# Pairing a minibinder with the strands of a fungal ubiquitin family protein

An exposed β-strand poses a particular chemical problem. Its backbone offers hydrogen bonds to almost any extended peptide, so a binder must find its specificity in side chains that suit the neighbouring aromatic, aliphatic and charged groups. The target here, a ubiquitin family protein from Agaricomycetes (possibly a single domain of it), presents such strands beside a helical surface.

Target sequence: MCTNPPPTELSPPPSPVPGTADAFRPALAQNAFKPQTSVALTIEEAPLYLDASLLELGLDTEARTSFITYWLPAMLEHQQILLSFLPQSAYEAAAPLSVDPKPDVVTRVFMIFRGPDAAEWASGVWEPRETRSAQFWRDVVGVPRQEQQQDGSLFRVLEWGGMEVKI

Starting 72-residue minibinder: QPYKFQRVIIFDLGGSRIKIELISSTSSEVKIRITIVDGDEEEEEDEVVPPDSVFFPGTLAEGESFKVIVIQ

This is the structural model for those sequences.
Amino acid sequence: MCTNPPPTELSPPPSPVPGTADAFRPALAQNAFKPQTSVALTIEEAPLYLDASLLELGLDTEARTSFITYWLPAMLEHQQILLSFLPQSAYEAAAPLSVDPKPDVVTRVFMIFRGPDAAEWASGVWEPRETRSAQFWRDVVGVPRQEQQQDGSLFRVLEWGGMEVKI
Amino acid sequence: QPYKFQRVIIFDLGGSRIKIELISSTSSEVKIRITIVDGDEEEEEDEVVPPDSVFFPGTLAEGESFKVIVIQ
């Protein structure tokens, strides 16, 4: 016997569906850096900023250590970086994740960063760390409430990753 | 070949944890590292899978299994 949720009778025309293209190719990812959703960091600022931001996004100590150890060498090749965490919805559209049975809690954190050129850095259009708090990133990414992220009785999925965008 | 790229997925339930790390990806194959953590014990294994699918071979409790499909 098949069980179904109630069907929906409305049938608007389908919107075009994006393909399953790689989420952060350089030609596509360069356009994701905008003053409204990015932070400008000197390299001296980056380690502590990342640690604080990832903590607020729901990564435990092991995950934050692994993330920073992986990415900091690449960041250190720059004197300054532009950095953003993607909204979960934008990342899901680019890299759908299907888990069965359905998890109770899904947290997906994906970072992009690049080195700005000298003119871009000097332009002053980018926001400093003081206006891009860790709480800002919780809101942009849309992560679950911390109580749910930390509840060991729930089936929880945490994904983290990143990409350096080269120009 | 130009992009440093990282993707790690962790599944947690009741103190059991399975971690899948993307090690490398080409048009024909994906190499992943599967880590199963149970208390202080940790076991790792690398696997090569097709680009459009990732399956988790373990269980979190009482023999339940699950599947993950990763679309690139």
């Amino acid at each position: 016997m098949c069980t179904n949720p109630p069907p929906t009778e409305l049938s608007p025309p389908p919107s075009p569906v994006p393909g399953t293209a790689d989420a952060f190719r350089p030609a596509l990812a360069q356009n994701a850096f905008k003053p409204q959703t990015s932070v400008a960091l000197t390299i001296e600022e980056a380690p502590l900023y990342l640690d604080a931001s990832l903590l607020e996004l729901g990564l435990d100590t092991e995950a934050r250590t692994s993330f920073i150890t992986y990415w900091l060498p690449a960041m250190l090749e720059h004197q300054q970086i532009l950095l953003s965490f993607l909204p979960q919805s934008a990342y899901e559209a680019a890299a759908p994740l299907s888990v069965d049975p359905k998890p109770d809690v899904v947290t997906r954190v994906f970072m992009i960063f690049r080195g700005p050129d000298a003119a871009e850095w000097a332009s002053g259009v980018w926001e400093p760390r003081e206006t891009r708090s860790a709480q800002f990133w919780r809101d942009v990414v849309g992560v679950p409430r911390q109580e749910q992220q930390q509840d060991g009785s729930l089936f929880r999925v945490l994904e983290w990753g990143g990409m350096e965008v080269k120009i | 070949q130009p992009y440093k790229f990282q993707r790690v997925i962790i599944f947690d339930l009741g103190g059991s944890r399975i971690k899948i790390e993307l090690i490398s990806s080409t048009s024909s194959e994906v190499k992943i590292r599967i880590t199963i953590v149970d208390g202080d014990e940790e076991e790792e294994e690398d696997e090569v899978v097709p680009p459009d699918s990732v399956f988790f071979p373990g269980t979190l409790a009482e023999g339940e299994s699950f599947k993950v499909i990763v679309i690139q």

The binder's first strand pairs with the target from R156 to E164, and its sixth strand runs along the target from P96 to D100. Each design adds binder mutations to the parent, the best design up to that point. All structures and effects described here come from a computational model and remain unverified predictions.

## The two pairing strands

The first design carries Q6K, G14D and F66H, and its predicted affinity is essentially unchanged. Lysine at binder position 6 still lies against target Y70, W71 and W160 but gives up glutamine's hydrogen bond to W71. Position 14 keeps its backbone bond to target G152, and the histidine rests against target P101 and F155. These changes may be harmless or may offset one another; the parent stays.

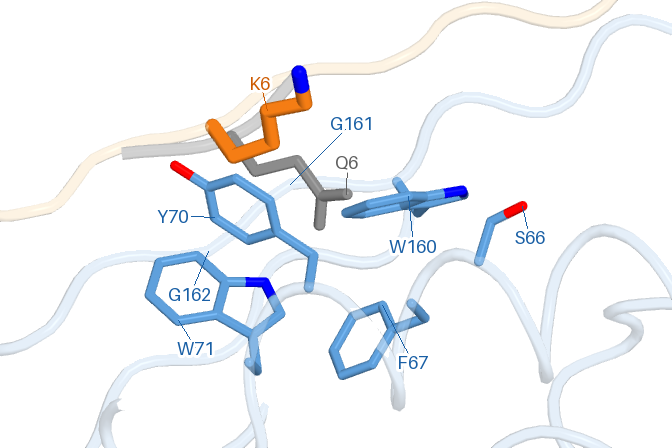
Q6K near target Y70, W71 and W160, with the old side chain in gray, the new one in orange and target residues in blue. Each close-up shows one of several predicted models, with close polar atoms joined by dashes; a bond that most other predictions lack is treated as absent in the text.

With F11Y, K67V and I71H, the design is expected to be a weaker binder. The tyrosine still meets target V99, F155 and V157, the valine keeps the backbone bond to target D100, and the histidine still touches target P96. The contacts do not explain the loss, although polar groups may be poorly accommodated on these nonpolar surfaces.

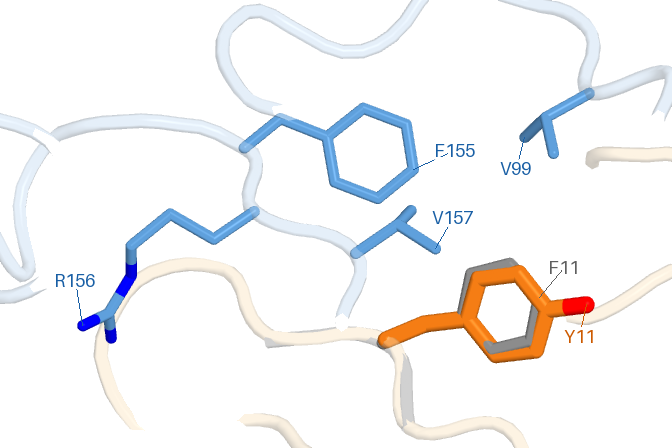
F11Y with target V99, F155 and V157.

Predicted affinity is far lower after P2Q, V8G and F66N, and the model cannot place the binder reliably. In the parent, binder V8 both pairs with the backbone of target W160 and leans against that residue. Glycine removes the side chain and favors strands poorly, making it a plausible cause, though the other mutations may contribute.

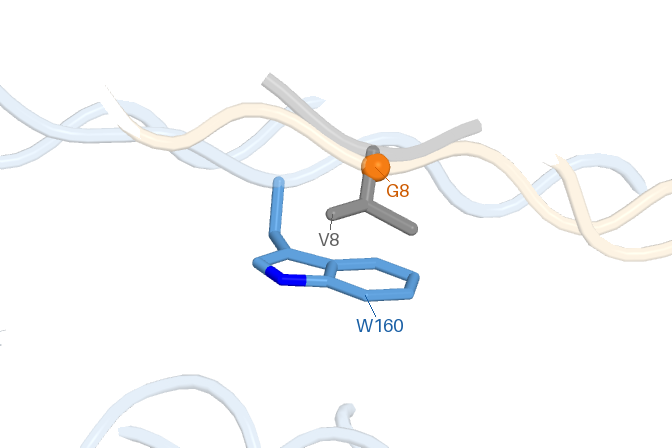
V8G beside target W160.

R7F, V8E and L13A also give a much lower predicted affinity. Phenylalanine cannot reproduce the arginine's salt bridge to target E159 or its hydrogen bond to target Y91, and alanine only grazes target F155. Although the glutamate hydrogen-bonds to target W160, the binder shifts and its sixth strand loses its backbone bonds to target S98 and D100.

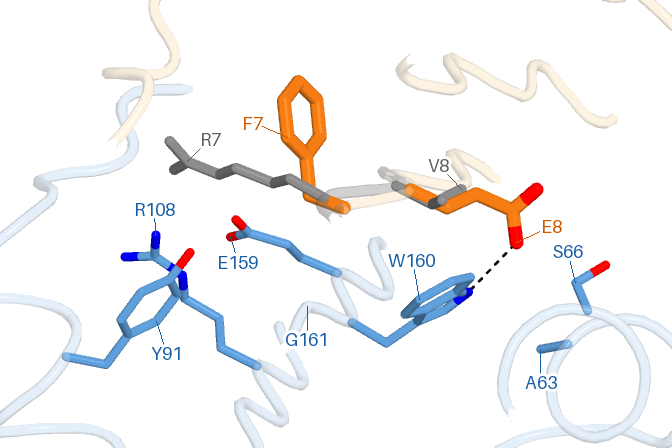
R7F and V8E among target Y91, R108, E159 and W160.

Combining Y3F, F5M and V68F leaves predicted affinity about level, so the parent is retained. Binder position 3 touches target M163 with or without its hydroxyl. Methionine at position 5 keeps contact with target F110 but loses M163, while the new phenylalanine at 68 reaches target V99. These nonpolar exchanges seem to be tolerated as a set.

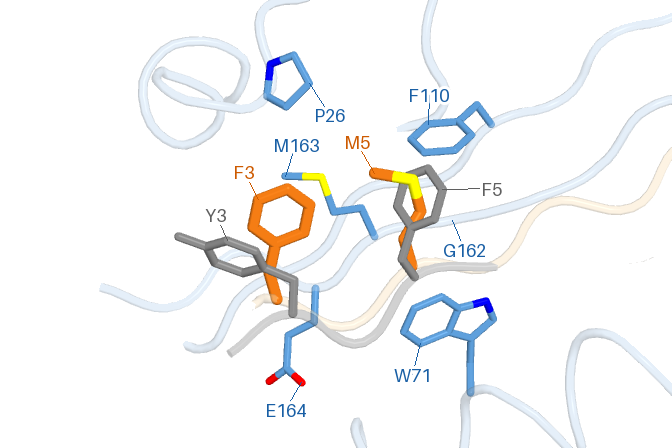
F5M and Y3F near target F110 and M163.

## The sixth strand and its neighbours

The design with I69T, V70I and I71V is expected to be a stronger binder. Binder V71 adds a backbone hydrogen bond to target P96, while T69 keeps the one to target S98, and binder I9 now touches target L97. All the new residues are β-branched and suit an extended chain, so longer strand pairing is a reasonable explanation. This design becomes the parent.

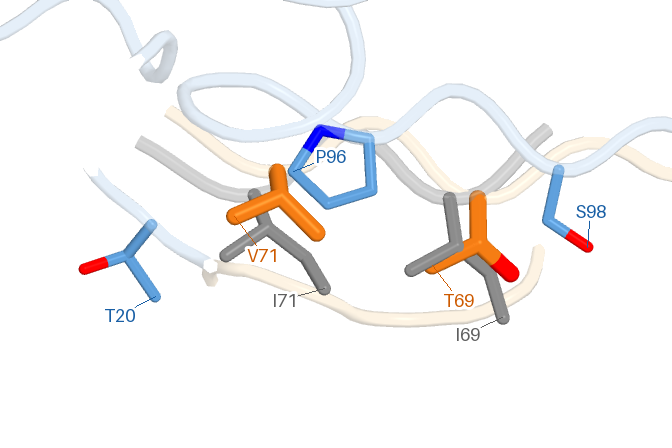
I71V and I69T alongside target P96 and S98.

F5W, F66K and I70F make for a far lower predicted affinity. Tryptophan loses the contacts that binder F5 made with target F110 and M163. The sixth strand also changes register: the backbone bonds to target S98 and D100 pass from binder T69 and K67 to other residues. Binder F70 now meets target F155 in place of F66, suggesting that moving the aromatic ring may have rearranged the strand.

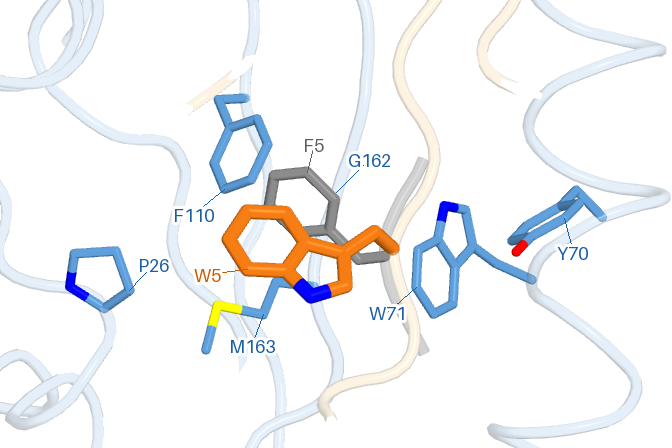
F5W near target Y70, F110 and M163.

Predicted affinity is lower with L60F, K67S and I70T. In this parent, binder K67 forms a salt bridge with target D100, which serine trades for a hydrogen bond to that residue's backbone. Threonine bonds to the backbone of target P96, and phenylalanine keeps the contact with target F155. The new polar bonds may not compensate for the lost charge pair and the lost contact between binder I9 and target L97.

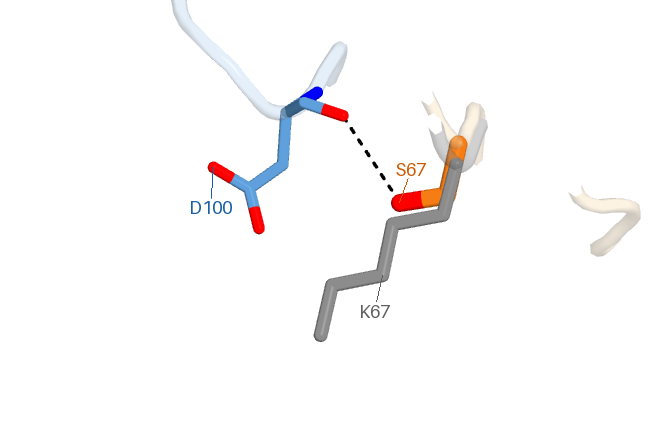
K67S beside target D100.

## Along the first strand

A design bearing I10Y, D12I and F66N is expected to be a much weaker binder. Tyrosine adds contacts with target E62, A63 and L158, and isoleucine stays against target R156. Asparagine, however, leaves target F155 and bonds to the backbone at P96 and S98, and the sixth strand slips out of register. As with lysine, a polar replacement for the ring at binder position 66 accompanies displacement, which suggests that the ring helps locate the strand.

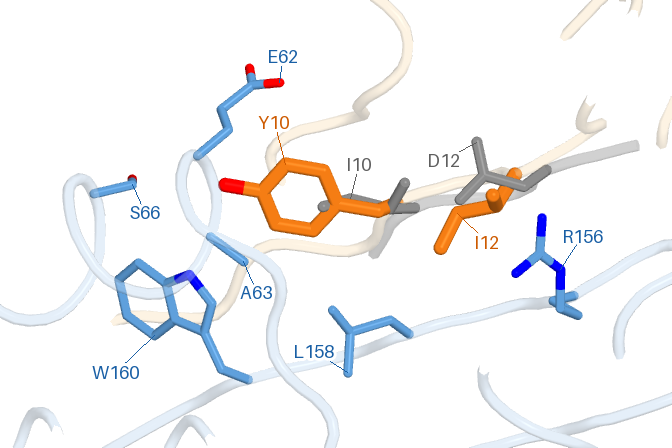
I10Y and D12I with target E62, A63, R156 and L158.

I9Q, D12L and S25G together lower the predicted affinity. Glutamine remains against target E159 but loses the isoleucine's contact with target L97, a likely cost of placing an amide beside a leucine. Position 12 keeps its contacts with target R156, and the glycine, in the binder's second strand, only brushes target M1.

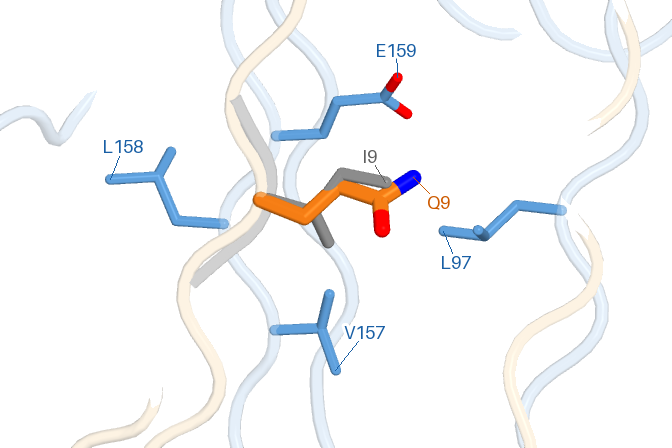
I9Q between target L97 and E159.

For Y3N, D12M and E64R, predicted affinity is higher. Asparagine preserves the contact with target M163, adds E164 and hydrogen-bonds to the backbone of target K166. Methionine lies along target R156 as aspartate did, while the arginine merely skims target F155. The new bond at the end of the strand may help, but no mutation is tested alone. All three pass into the new parent.

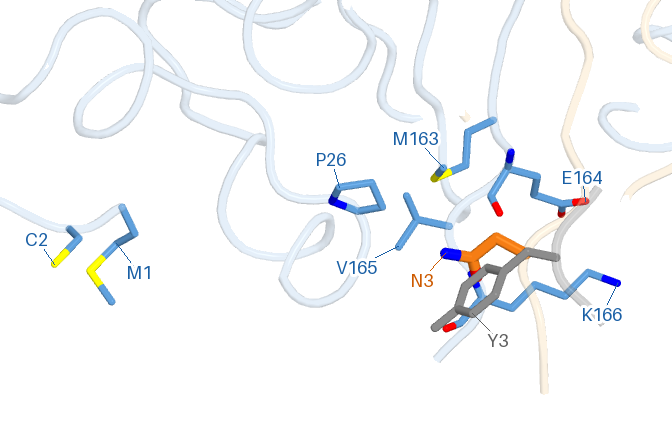
Y3N with target M163, E164 and K166.

Next come F5V, I10D and V48I, which are expected to make a weaker binder. Valine keeps contact with target M163 but no longer reaches F110, and position 48 remains clear of the target. Aspartate preserves the backbone bond to target L158, yet it is a poor strand former and puts a charge beside a nonpolar residue. Binder F11 also loses touch with target V99.

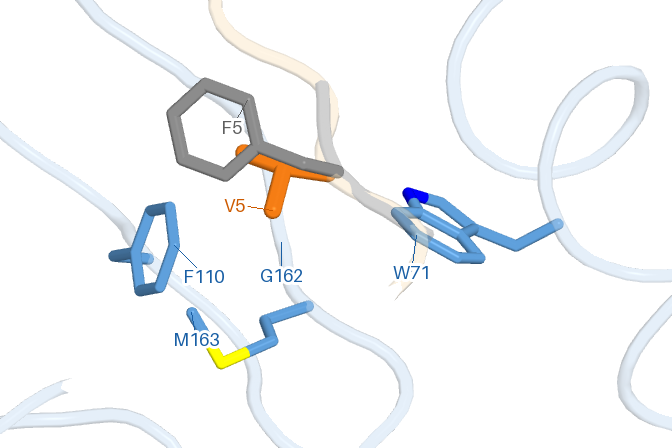
F5V near target F110 and M163.

When F5V is combined with P57Y and Q72N, predicted affinity is higher, and this design becomes the parent. Valine again loses target F110, along with the backbone bond to target Y70, while neither Y57 nor N72 of the binder makes lasting contact. Binder V68 gains target V99, but the contacts do not account well for the improvement. Since valine is acceptable here, suspicion for the previous loss falls mainly on I10D.

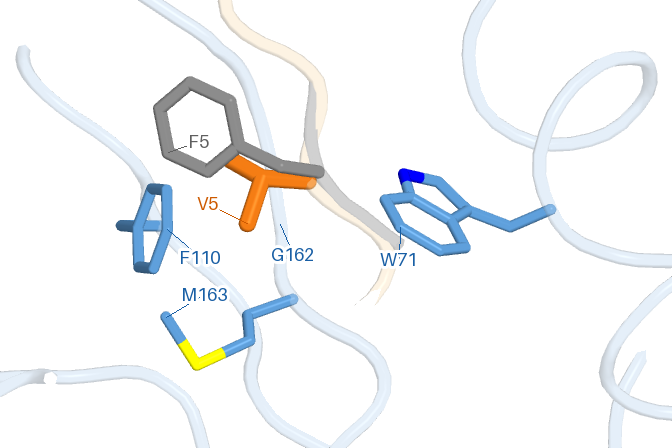
F5V with target W71, F110, G162 and M163.

## The aromatic surfaces of the target

K4Y, V8W and M12Y produce a design expected to be a weaker binder. Tryptophan adds contacts with target Y70 and G161, but tyrosine at binder position 4 leaves target Y70 and W71 for K166. Tyrosine at 12 loses the contact that methionine makes with target L158 in this parent. The larger rings apparently do not repay what the flexible chains provided.

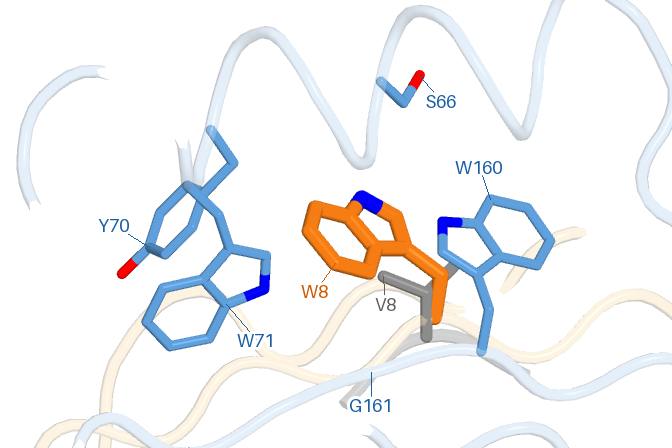
V8W among target Y70, W160 and G161.

Predicted affinity is far lower with V5A, Q6Y and F11S, and the binder docks differently. Serine gives up the nonpolar cluster of target V99, F155 and V157 and ends up at P96. Tyrosine moves from target Y70 and W71 to D100 and P101, and alanine from target M163 to F155. Loss of the phenylalanine anchor could explain why the first strand relocates.

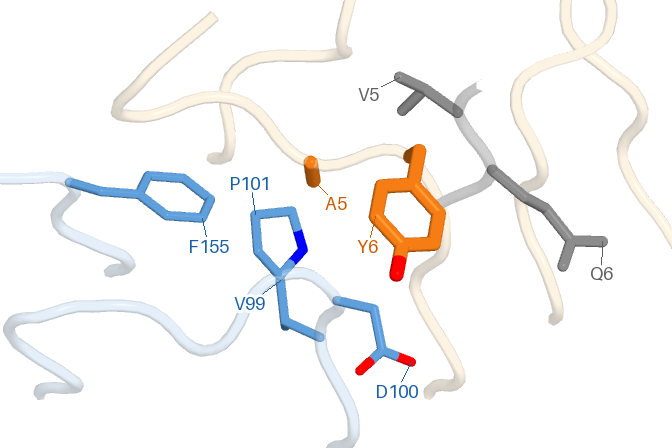
Q6Y and V5A near target D100, P101 and F155, with the old binder laid onto the new pose.

The combination of K4E, F11L and L60S has a lower predicted affinity. Glutamate hydrogen-bonds to target Y70 but brings its negative charge close to target E164. Leucine retains only target F155 from the phenylalanine's cluster, and serine loses F155 altogether. Both repulsion and thinner nonpolar coverage probably contribute.

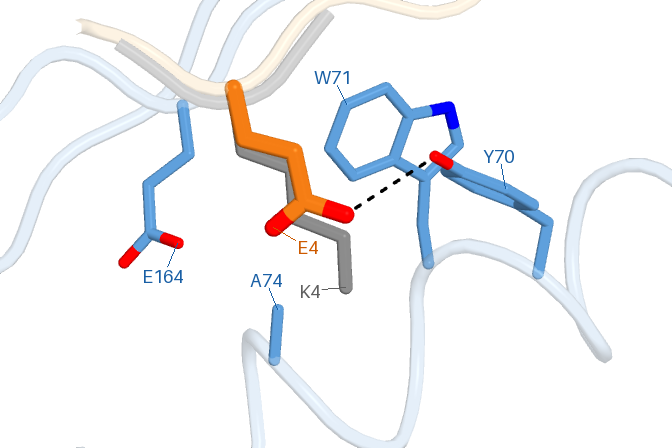
K4E with target Y70, W71 and E164.

With P2L, I9V and F11R, the design is expected to be a far weaker binder. It adopts another pose, in which none of the mutated residues holds on to the target. Arginine is a poor chemical match for target V99, F155 and V157, consistent with the losses in the other designs that replace binder F11.

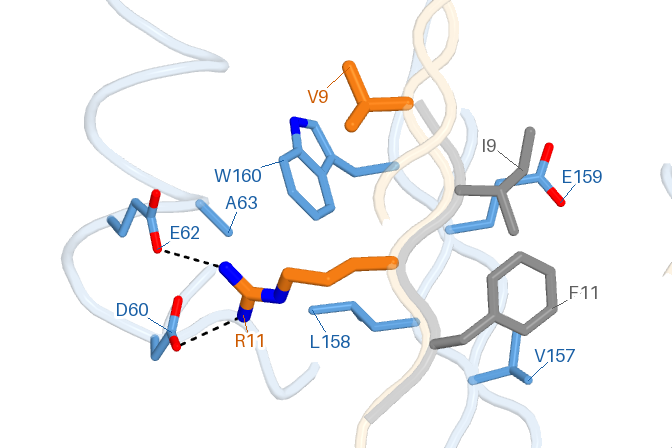
F11R and I9V near target V157, L158 and E159.

V8M, G14N and R64M leave predicted affinity much as it was, and the parent stands. Methionine at binder position 8 reproduces valine's contacts with target W160, and asparagine keeps the backbone bond to target G152. Methionine at 64 gains contact with target P101 and F155 without an evident net benefit.

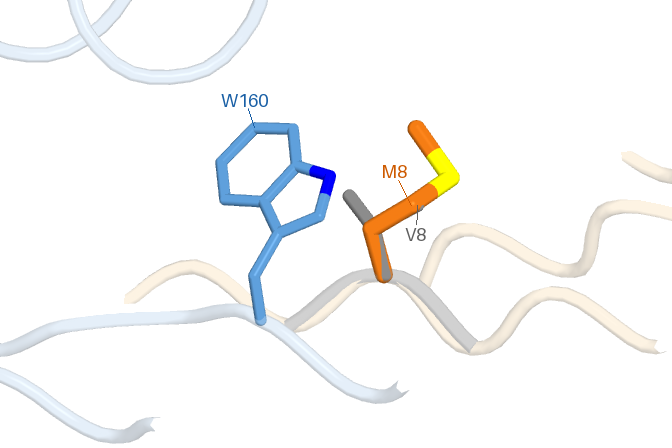
V8M against target W160.

## The whole interface

The best design is the one that introduced F5V, P57Y and Q72N, inheriting I69T, V70I, I71V, Y3N, D12M and E64R. Its interface is modelled with confidence, and its predicted affinity is far higher than that of the starting design.

Final sequence: QPNKVQRVIIFMLGGSRIKIELISSTSSEVKIRITIVDGDEEEEEDEVVPPDSVFFYGTLAEGRSFKVTIVN

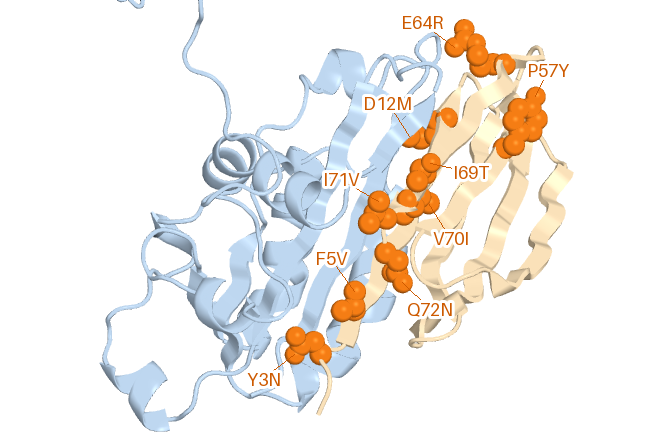
The final complex, with the target in pale blue, the binder in pale orange and side chains that differ from the start as orange spheres.

The predictions favor a binder that holds both strands in register, with positions 4 to 12 pairing along target E164 to R156, and positions 67, 69 and 71 pairing with target D100, S98 and P96. Because mutations came in groups, individual side-chain preferences are inferences.

The nonpolar centre appears to need phenylalanine at binder position 11 against target V99, F155 and V157, supported by leucine at 60 and a ring at 66. Valine or methionine suits position 8 beside target W160, isoleucine suits 9 and 10, and methionine suits 12 along target R156 and L158. Small β-branched residues serve well at 5, 69 and 71. Among polar residues, the model favors asparagine at 3 for the backbone of target K166, lysine at 4 against target Y70 and W71, arginine at 7 for target E159 and Y91, and lysine at 67 near target D100.

The changes to avoid are replacing binder F11, putting glycine or acidic residues in the middle of the first strand, placing a negative charge beside target E164, and using lysine or asparagine at binder position 66. Larger rings that add contacts bring no predicted benefit in designs where existing contacts or the strand register are lost.